Mutating a minibinder against PTS sugar transporter subunit IIB

The target was PTS sugar transporter subunit IIB from Oceanobacillus.

Target sequence: MIVEIRLDERLVHGQTMTNWMSFFGATHVLVVNEATANDPLQVTALKMAVTGNYKLLVTNTKKAADILNDERSKNFKIYVLCKTPQDVLELTQLVPGIKEVNLASYGRIEKANIPNRKELVSGQLIVDDEDLQTLREIESSGIKCVMHVLPATQRTKLNISALKH

Starting binder sequence: MSERERRERRLLLRAVRLVLEYRGYDDEEIEEILAEIERQDDEEAIIKALQEAGFTKAEARIILRAIRRNQ

A model of the two together, with the target as the first chain:
């Protein structure tokens, strides 16, 4: 079963992933980004950074959806990490029944040099026009968008269509 | 230095950067570690520099093996 879908451009960093895995009692981490999955050095680095008894798989959106739609996935608690807003949108289009996504961190690195970028949430959610359209499409499909950076911090419901441009 | 050796050097620095980033090191720490590794001329010196940066000998060998497999 999916315990969370998290947008985080850094994927795994520091103690953040361990805290979230413990919070949900998750046993599996599914990293969903085609470029990451096709980069053997990134896959190796992720495997070296994810410690403990968690199973890690790095794959693209289509293969991730095949895994998540398989009835056998209900036997596991799966924490899903997406690198970009497009990864989240594609995954939510391929996997029925997703009710919520955690838009935790994106754009500080990827959009640092984009002149028309917008900070939808200062320092946490930075987007260009394409990203904004993608996030609005996720929201308009009936999926709740939240920001929950760490388990102990406040969980905030976002209203993407109401945020300033 | 040959084209192959230059490519291996670039892959090494990239792999180390990725691990340090995923482990939560800050940019200044990463750049200092990468600069030290880049100065080394042979595998034993590279392994020692990685160990000084906090990698175990086993971890250093995993990185080097990954680079060779991904050429």
């Amino acid at each position: 079963m999916i315990v969370e879908i998290r947008l985080d451009e850094r994927l795994v960093h520091g103690q953040t992933m361990t805290n979230w895995m413990s919070f949900f009692g998750a046993t599996h981490v599914l990293v969903v980004n085609e470029a990451t999955a096709n980069d053997p050095l990134q896959v190796t680095a992720l495997k070296m950074a994810v410690t403990g008894n968690y199973k890690l798989l790095v794959t693209n959106t289509k293969k991730a959806a095949d895994i998540l739609n398989d009835e056998r996935s209900k036997n596991f608690k799966i924490y899903v990490l997406c690198k970009t807003p497009q990864d989240v949108l594609e995954l939510t289009q391929l996997v029925p029944g997703i009710k919520e996504v955690n838009l935790a961190s994106y754009g500080r690195i990827e959009k640092a040099n984009i002149p028309n970028r917008k900070e939808l949430v200062s320092g946490q959610l930075i987007v260009d026009d394409e990203d904004l359209q993608t996030l609005r499409e996720i929201e308009s499909s009936g999926i709740k968008c939240v920001m929950h950076v760490l388990p102990a911090t406040q969980r905030t419901k976002l209203n993407i269509s109401a945020l300033k441009h | 230095m040959s084209e192959r050796e230059r490519r291996e050097r670039r892959l090494l620095l990239r792999a180390v950067r990725l691990v340090l980033e995923y482990r939560g090191y800050d940019d200044e720490e990463i750049e200092e570690i990468l600069a030290e590794i880049e100065r080394q001329d042979d595998e034993e010196a590279i392994i020692k520099a990685l160990q000084e940066a906090g990698f175990t000998k086993a971890e250093a060998r995993i990185i080097l093996r990954a680079i060779r497999r991904n050429q």

All structures and outcomes here were predicted by a model rather than measured, and real binding may differ.

1. Tyr22Trp gave a far poorer predicted binder than its parent, the best design so far, which here was the starting sequence. Tyr22, on binder helix 1, had rested against target Val12, Ala45, Leu46 and Ala49, with a hydrogen bond to Gln42 and a backbone-to-backbone one to Gly14. The variant could not be placed reliably on the target, perhaps because the larger indole ring did not fit.

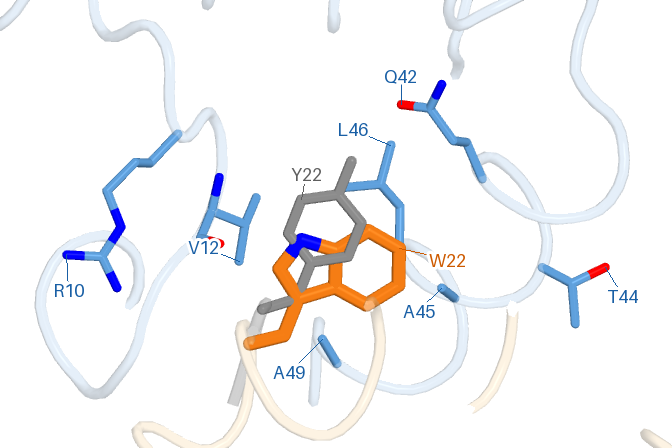
Tyr22Trp laid onto the parent's pose, with the old side chain gray, the new one orange and target residues, including Val12, Gln42 and Leu46, blue. The close-ups each come from a single predicted structure, whose polar contacts are dashed; a bond that most other predictions lack is treated as absent in the text.

2. Tyr22Trp/Glu59Gln was also a far poorer predicted binder. Glu59, on binder helix 4, had touched target Met48. Removing its charge did not rescue the tryptophan variant, and the binding pose was again uncertain.

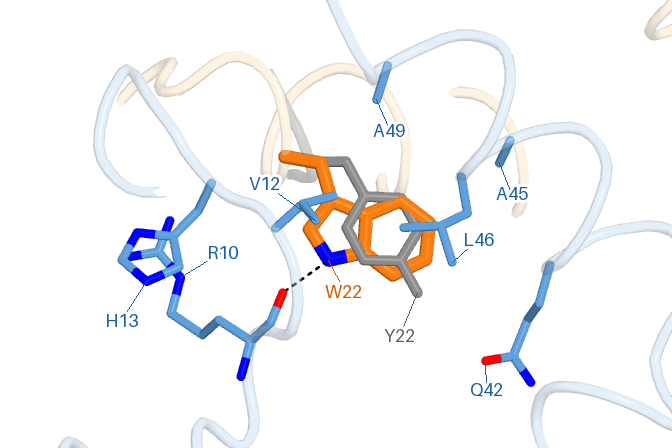
Tyr22Trp with target Val12, His13, Gln42 and Leu46.

3. Tyr22Gln likewise produced a far poorer predicted binder, with no dependable pose. Glutamine can form hydrogen bonds but lacks tyrosine's broad ring, which suggested that the nonpolar patch around target Val12 and Leu46 needed an aromatic group of suitable size.

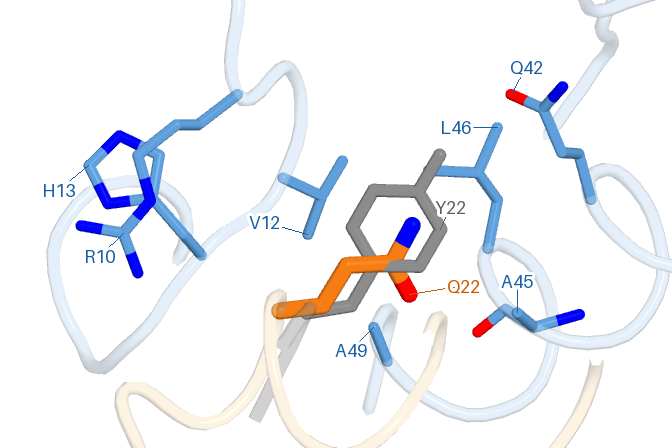
Tyr22Gln with target Val12, Gln42, Ala45 and Leu46.

4. Arg23Leu/Ile62Tyr made a poorer predicted binder. On helix 1, Leu23 still touched target Ala49 but lost arginine's hydrogen bond to the Met48 backbone. On helix 4, Tyr62 reached target Thr44 as well as Met48. The lost bond may have outweighed the added contact, though neither mutation was tested alone.

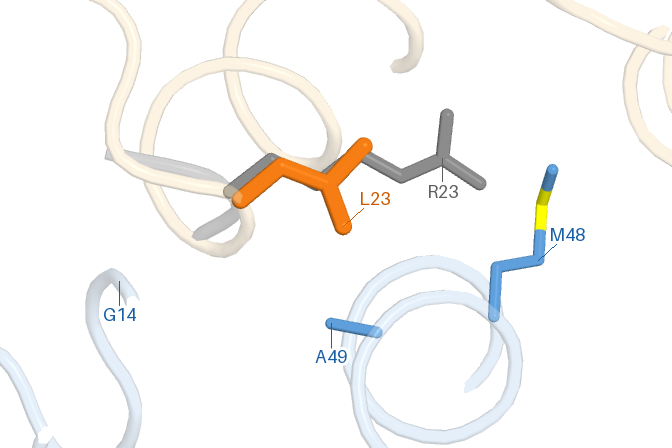
Arg23Leu with target Gly14, Met48 and Ala49.

5. Ala15Leu yielded a better predicted binder and became the parent. Alanine at this helix 1 position had reached only target Leu41, whereas leucine also met Thr44 and Ala45. Binder Asn70 gained a contact with target Leu41 too. The longer nonpolar side chain probably filled spare room against the target helix.

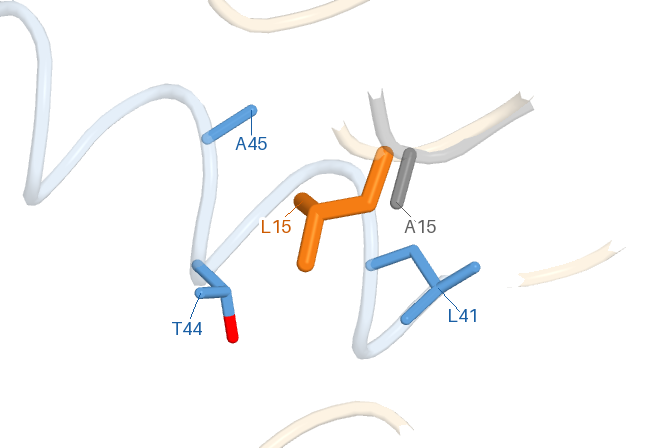
Ala15Leu with target Leu41, Thr44 and Ala45.

6. Leu18Gln/Asn70Thr was a far poorer predicted binder. On helix 1, Leu18 had lain against target Leu41 and Gln42, while Gln18 met Ala45 instead. On helix 4, Asn70 had contacted target Pro40 and Leu41, while Thr70 only grazed Leu41. Binder Tyr22 also lost its hydrogen bond to target Gln42. Either mutation could have done the damage by loosening the packing around Leu41.

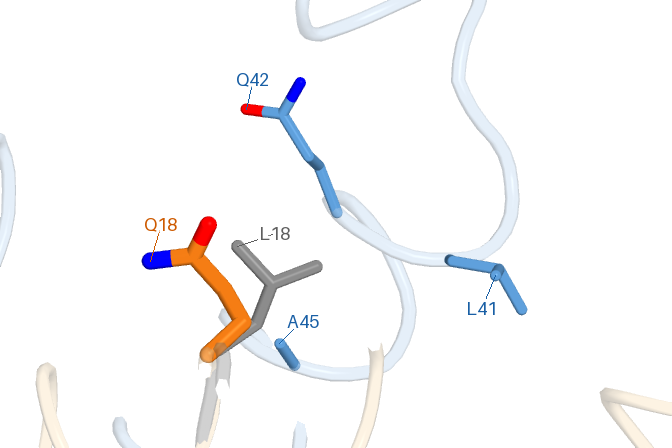
Leu18Gln with target Leu41, Gln42 and Ala45.

7. Ala66Glu gave a far better predicted binder and was carried forward alongside Leu15. From helix 4, alanine had scarcely reached target Thr44. Glutamate lay against that threonine and formed a hydrogen bond with it, so its length and its carboxylate, a good acceptor, plausibly both helped.

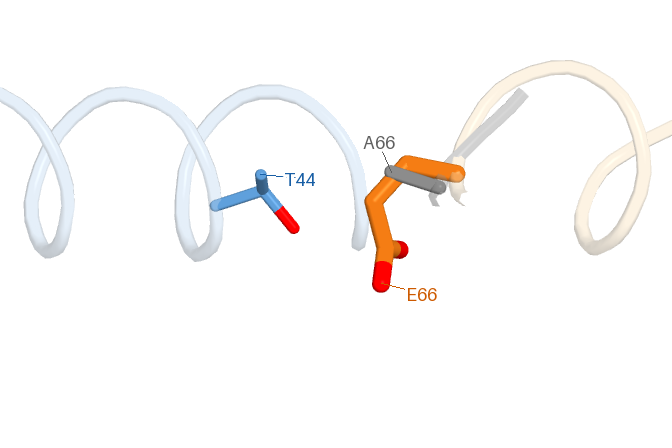
Ala66Glu with target Thr44.

8. Glu59Asp/Asn70Gln was a better predicted binder, and both helix 4 mutations joined the parent. Asp59 kept the contact with target Met48, and Gln70 kept those with Pro40 and Leu41. Binder Ile62 regained a contact with target Met48 seen in the starting design. The helix may have settled more snugly, but neither mutation could be credited separately.

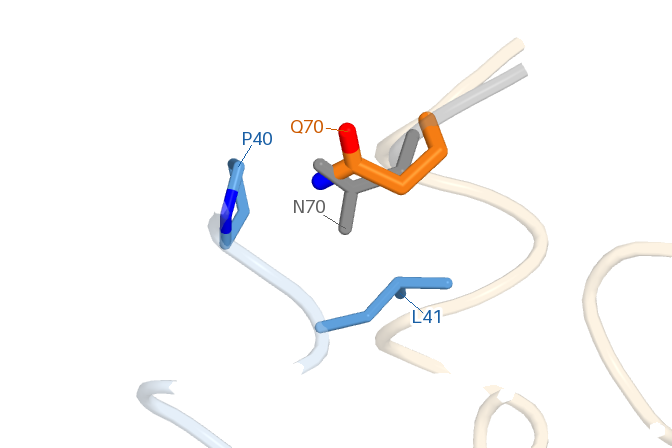
Asn70Gln with target Pro40 and Leu41.

9. Arg14Thr resulted in a far poorer predicted binder. Arg14, on helix 1, had formed a salt bridge with target Asp39 and leaned on Leu41. The short, neutral threonine kept only the Leu41 contact, pointing to the charge pair as the important loss.

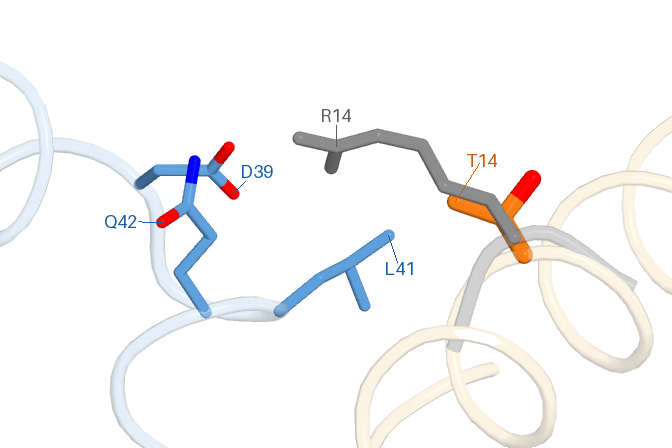
Arg14Thr with target Asp39, Leu41 and Gln42.

10. Tyr22Phe/Ile62Glu was a poorer predicted binder. Phe22 preserved the ring's contacts and the backbone bond to target Gly14 but, lacking a hydroxyl, lost the hydrogen bond to Gln42. Glu62 gave up isoleucine's contact with target Met48, and binder Glu66 lost its bond to target Thr44. The missing hydroxyl and the charge introduced near a methionine were both plausible causes.

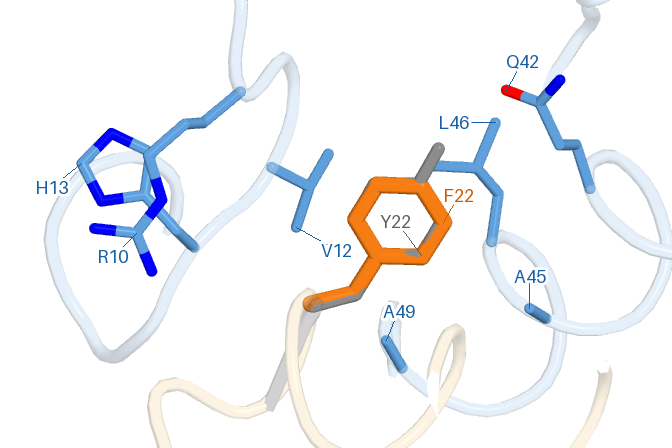
Tyr22Phe with target Val12, Gln42, Leu46 and Ala49.

11. Glu66Arg made a far poorer predicted binder. Like glutamate, arginine touched target Thr44 and hydrogen-bonded to it, so the local contacts did not explain the result. The reversed charge or extra bulk may have shifted helix 4, since binder Ile62 lost contact with target Met48.

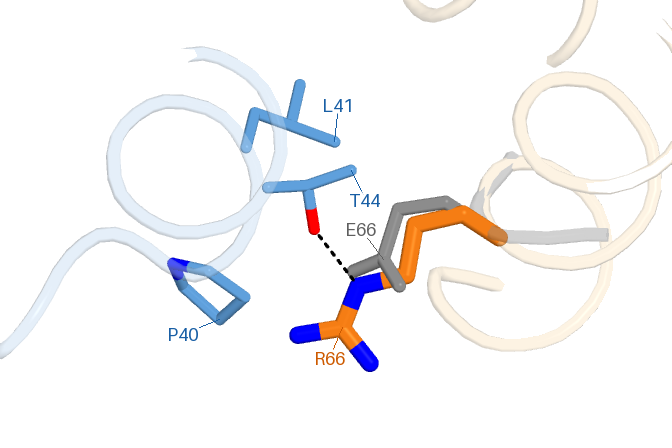
Glu66Arg with target Pro40, Leu41 and Thr44.

12. Arg14Gln gave a far poorer predicted binder. Glutamine stayed against target Leu41 but could not form the salt bridge with Asp39. The contact of binder Ile62 with target Met48 also disappeared, as did the hydrogen bond of binder Glu66 to target Thr44. Taken with Arg14Thr, this suggested that a neutral polar group could not stand in for arginine's charge and reach.

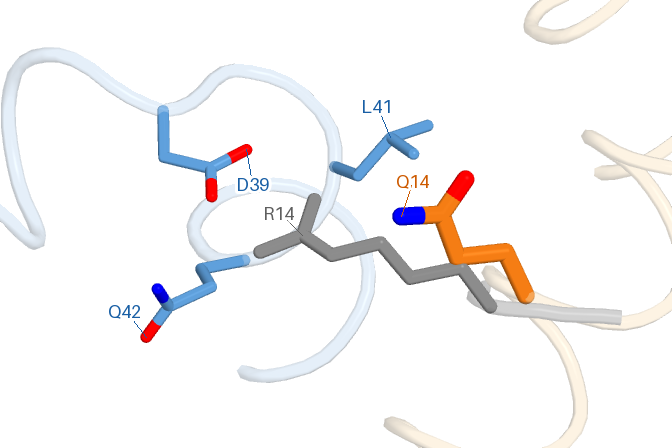
Arg14Gln with target Asp39, Leu41 and Gln42.

13. Gln71Ala was a comparable predicted binder, and the parent was retained. Neither residue at this terminal loop position made a lasting target contact. The hydrogen bond between binder Glu66 and target Thr44 vanished at no evident cost, a hint that this bond alone did not account for glutamate's value.

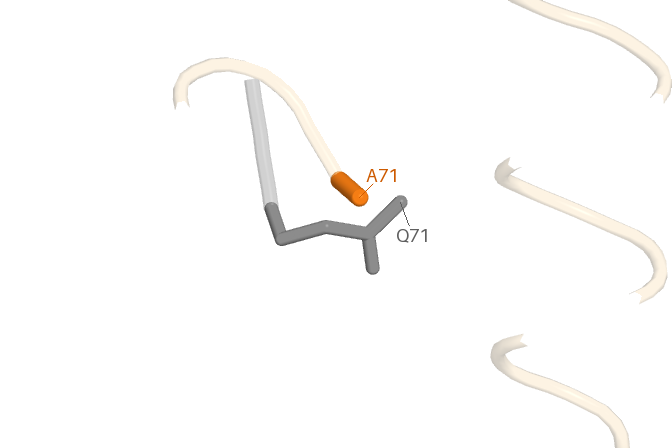
Gln71Ala, with no target residue close enough to be drawn.

14. Glu38Asn left predicted binding about the same and was not kept. This helix 2 position had no persistent target contact before or after, which probably explained why losing its charge mattered little.

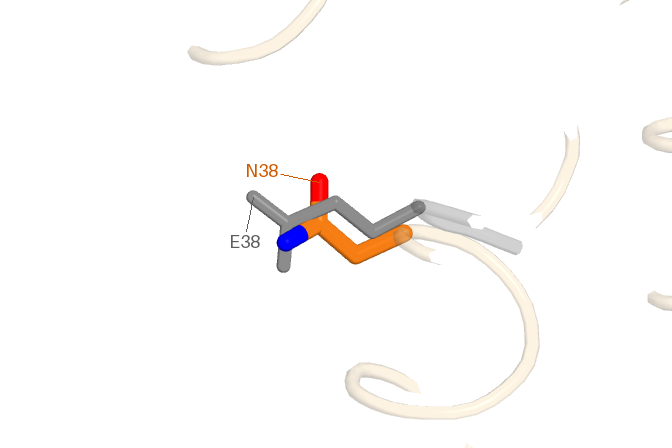
Glu38Asn, with no target residue near enough to show.

15. Glu36Lys also gave a predicted binder on a par with the parent and was not adopted. Neither side chain engaged the target steadily from helix 2. Charge reversal seemed tolerable here, in contrast to position 66 within the interface.

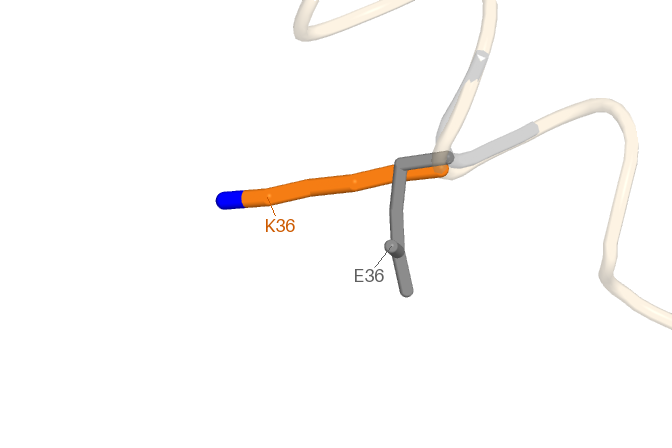
Glu36Lys, with no target residue within drawing range.

16. Tyr22Phe/Arg23Lys was a poorer predicted binder. Both residues kept their packing, but Phe22 lacked the hydrogen bond to target Gln42, and Lys23 the one to the Met48 backbone. Binder Ile62 also left target Met48, and binder Glu66 lost its bond to target Thr44. Even conservative mutations appeared to remove useful polar contacts, though their separate costs were unknown.

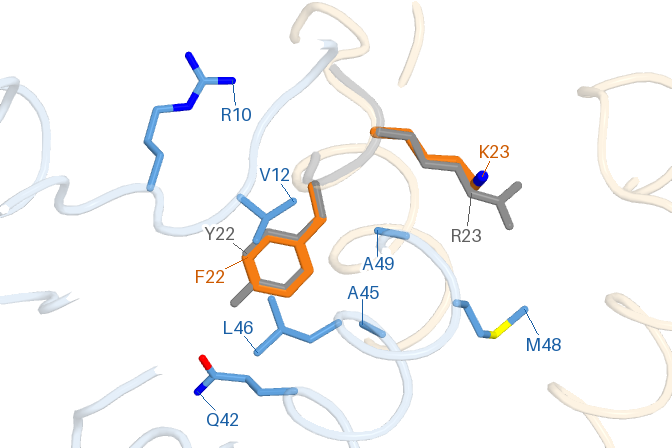
Tyr22Phe/Arg23Lys with target Val12, Gln42, Met48 and Ala49.

17. Glu66Leu produced a far poorer predicted binder. Leucine touched target Leu41 as well as Thr44, but its side chain offered neither a charge nor a hydrogen bond. Extra nonpolar contact apparently could not replace the carboxylate.

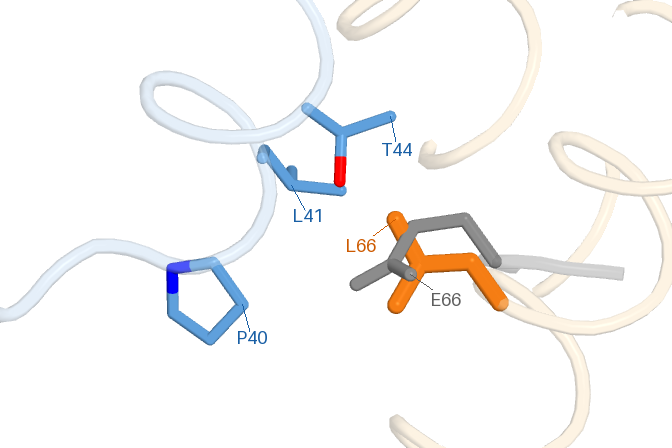
Glu66Leu with target Pro40, Leu41 and Thr44.

18. Glu66Asp, too, was a far poorer predicted binder. Aspartate kept the charge but, being one methylene shorter, only brushed target Thr44 and made no hydrogen bond to it. Together with alanine, arginine and leucine, it implied that this position needed both reach and an acidic tip.

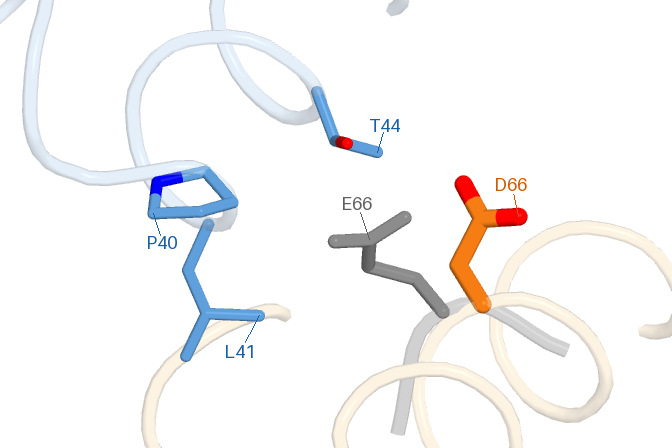
Glu66Asp with target Pro40, Leu41 and Thr44.

19. Leu15Val/Phe55Tyr gave a far poorer predicted binder that could not be placed with confidence. Leu15 had spanned target Leu41, Thr44 and Ala45, while Phe55, in a binder loop, had only skimmed target Met48. Smaller size alone was an unlikely cause, since alanine had been tolerated at position 15. Valine's branching near the backbone, which suits helices less well, or the new hydroxyl at 55 may have been responsible.

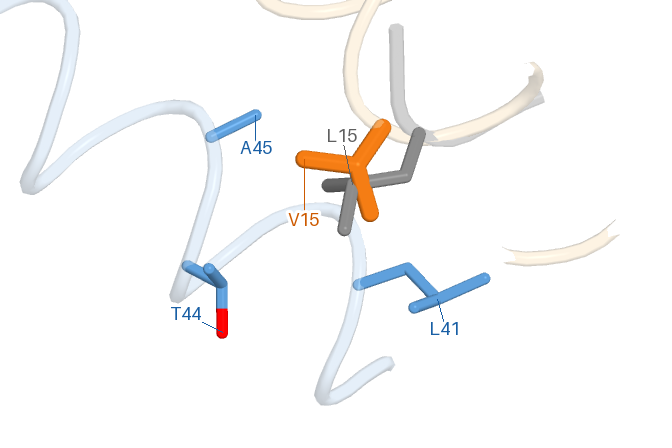
Leu15Val with target Leu41, Thr44 and Ala45.

The best design was variant 8, which carried Ala15Leu/Glu59Asp/Ala66Glu/Asn70Gln. It was a far better predicted binder than the start, with a confidently modelled interface.

Final binder sequence: MSERERRERRLLLRLVRLVLEYRGYDDEEIEEILAEIERQDDEEAIIKALQEAGFTKADARIILREIRRQQ

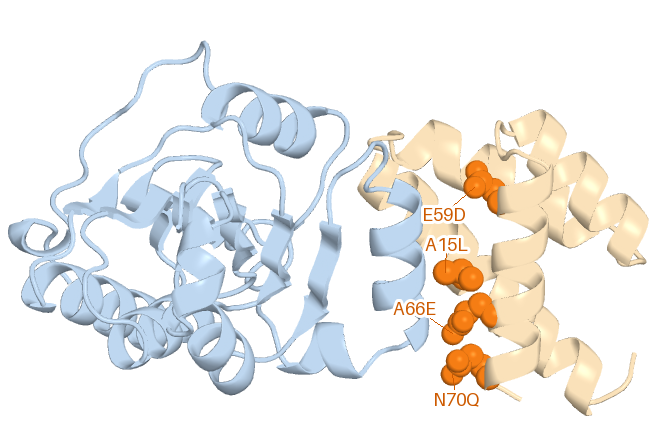
The final complex, with the target pale blue, the binder pale orange and the side chains that differ from the start as orange spheres.

The predictions favored a binder that covered the target helix from Pro40 to Ala49 with close packing and well-placed polar groups. On binder helix 1, that meant arginine at 14 for target Asp39, leucines at 15 and 18 around target Leu41, and Val19, never varied, against target Ala45 and Met48. Tyrosine was preferred at 22, giving a ring to the target's Val12 and Leu46 patch and a hydroxyl to Gln42, as was arginine at 23 for the target's Met48 backbone.

On helix 4, the clearest preference was for glutamate at 66, long and acidic, facing target Thr44. Binder Asp59, Ile62 and the unvaried Ile63 gathered around target Met48, and binder Gln70 covered target Pro40 and Leu41. The preferences at 18, 23, 59, 62 and 70 rested only on paired mutations and were less certain.

The predictions argued against neutral replacements at 14, tryptophan or glutamine at 22, and shorter, nonpolar or positive side chains at 66. Mutations outside the interface, at 36, 38 and 71, made little predicted difference.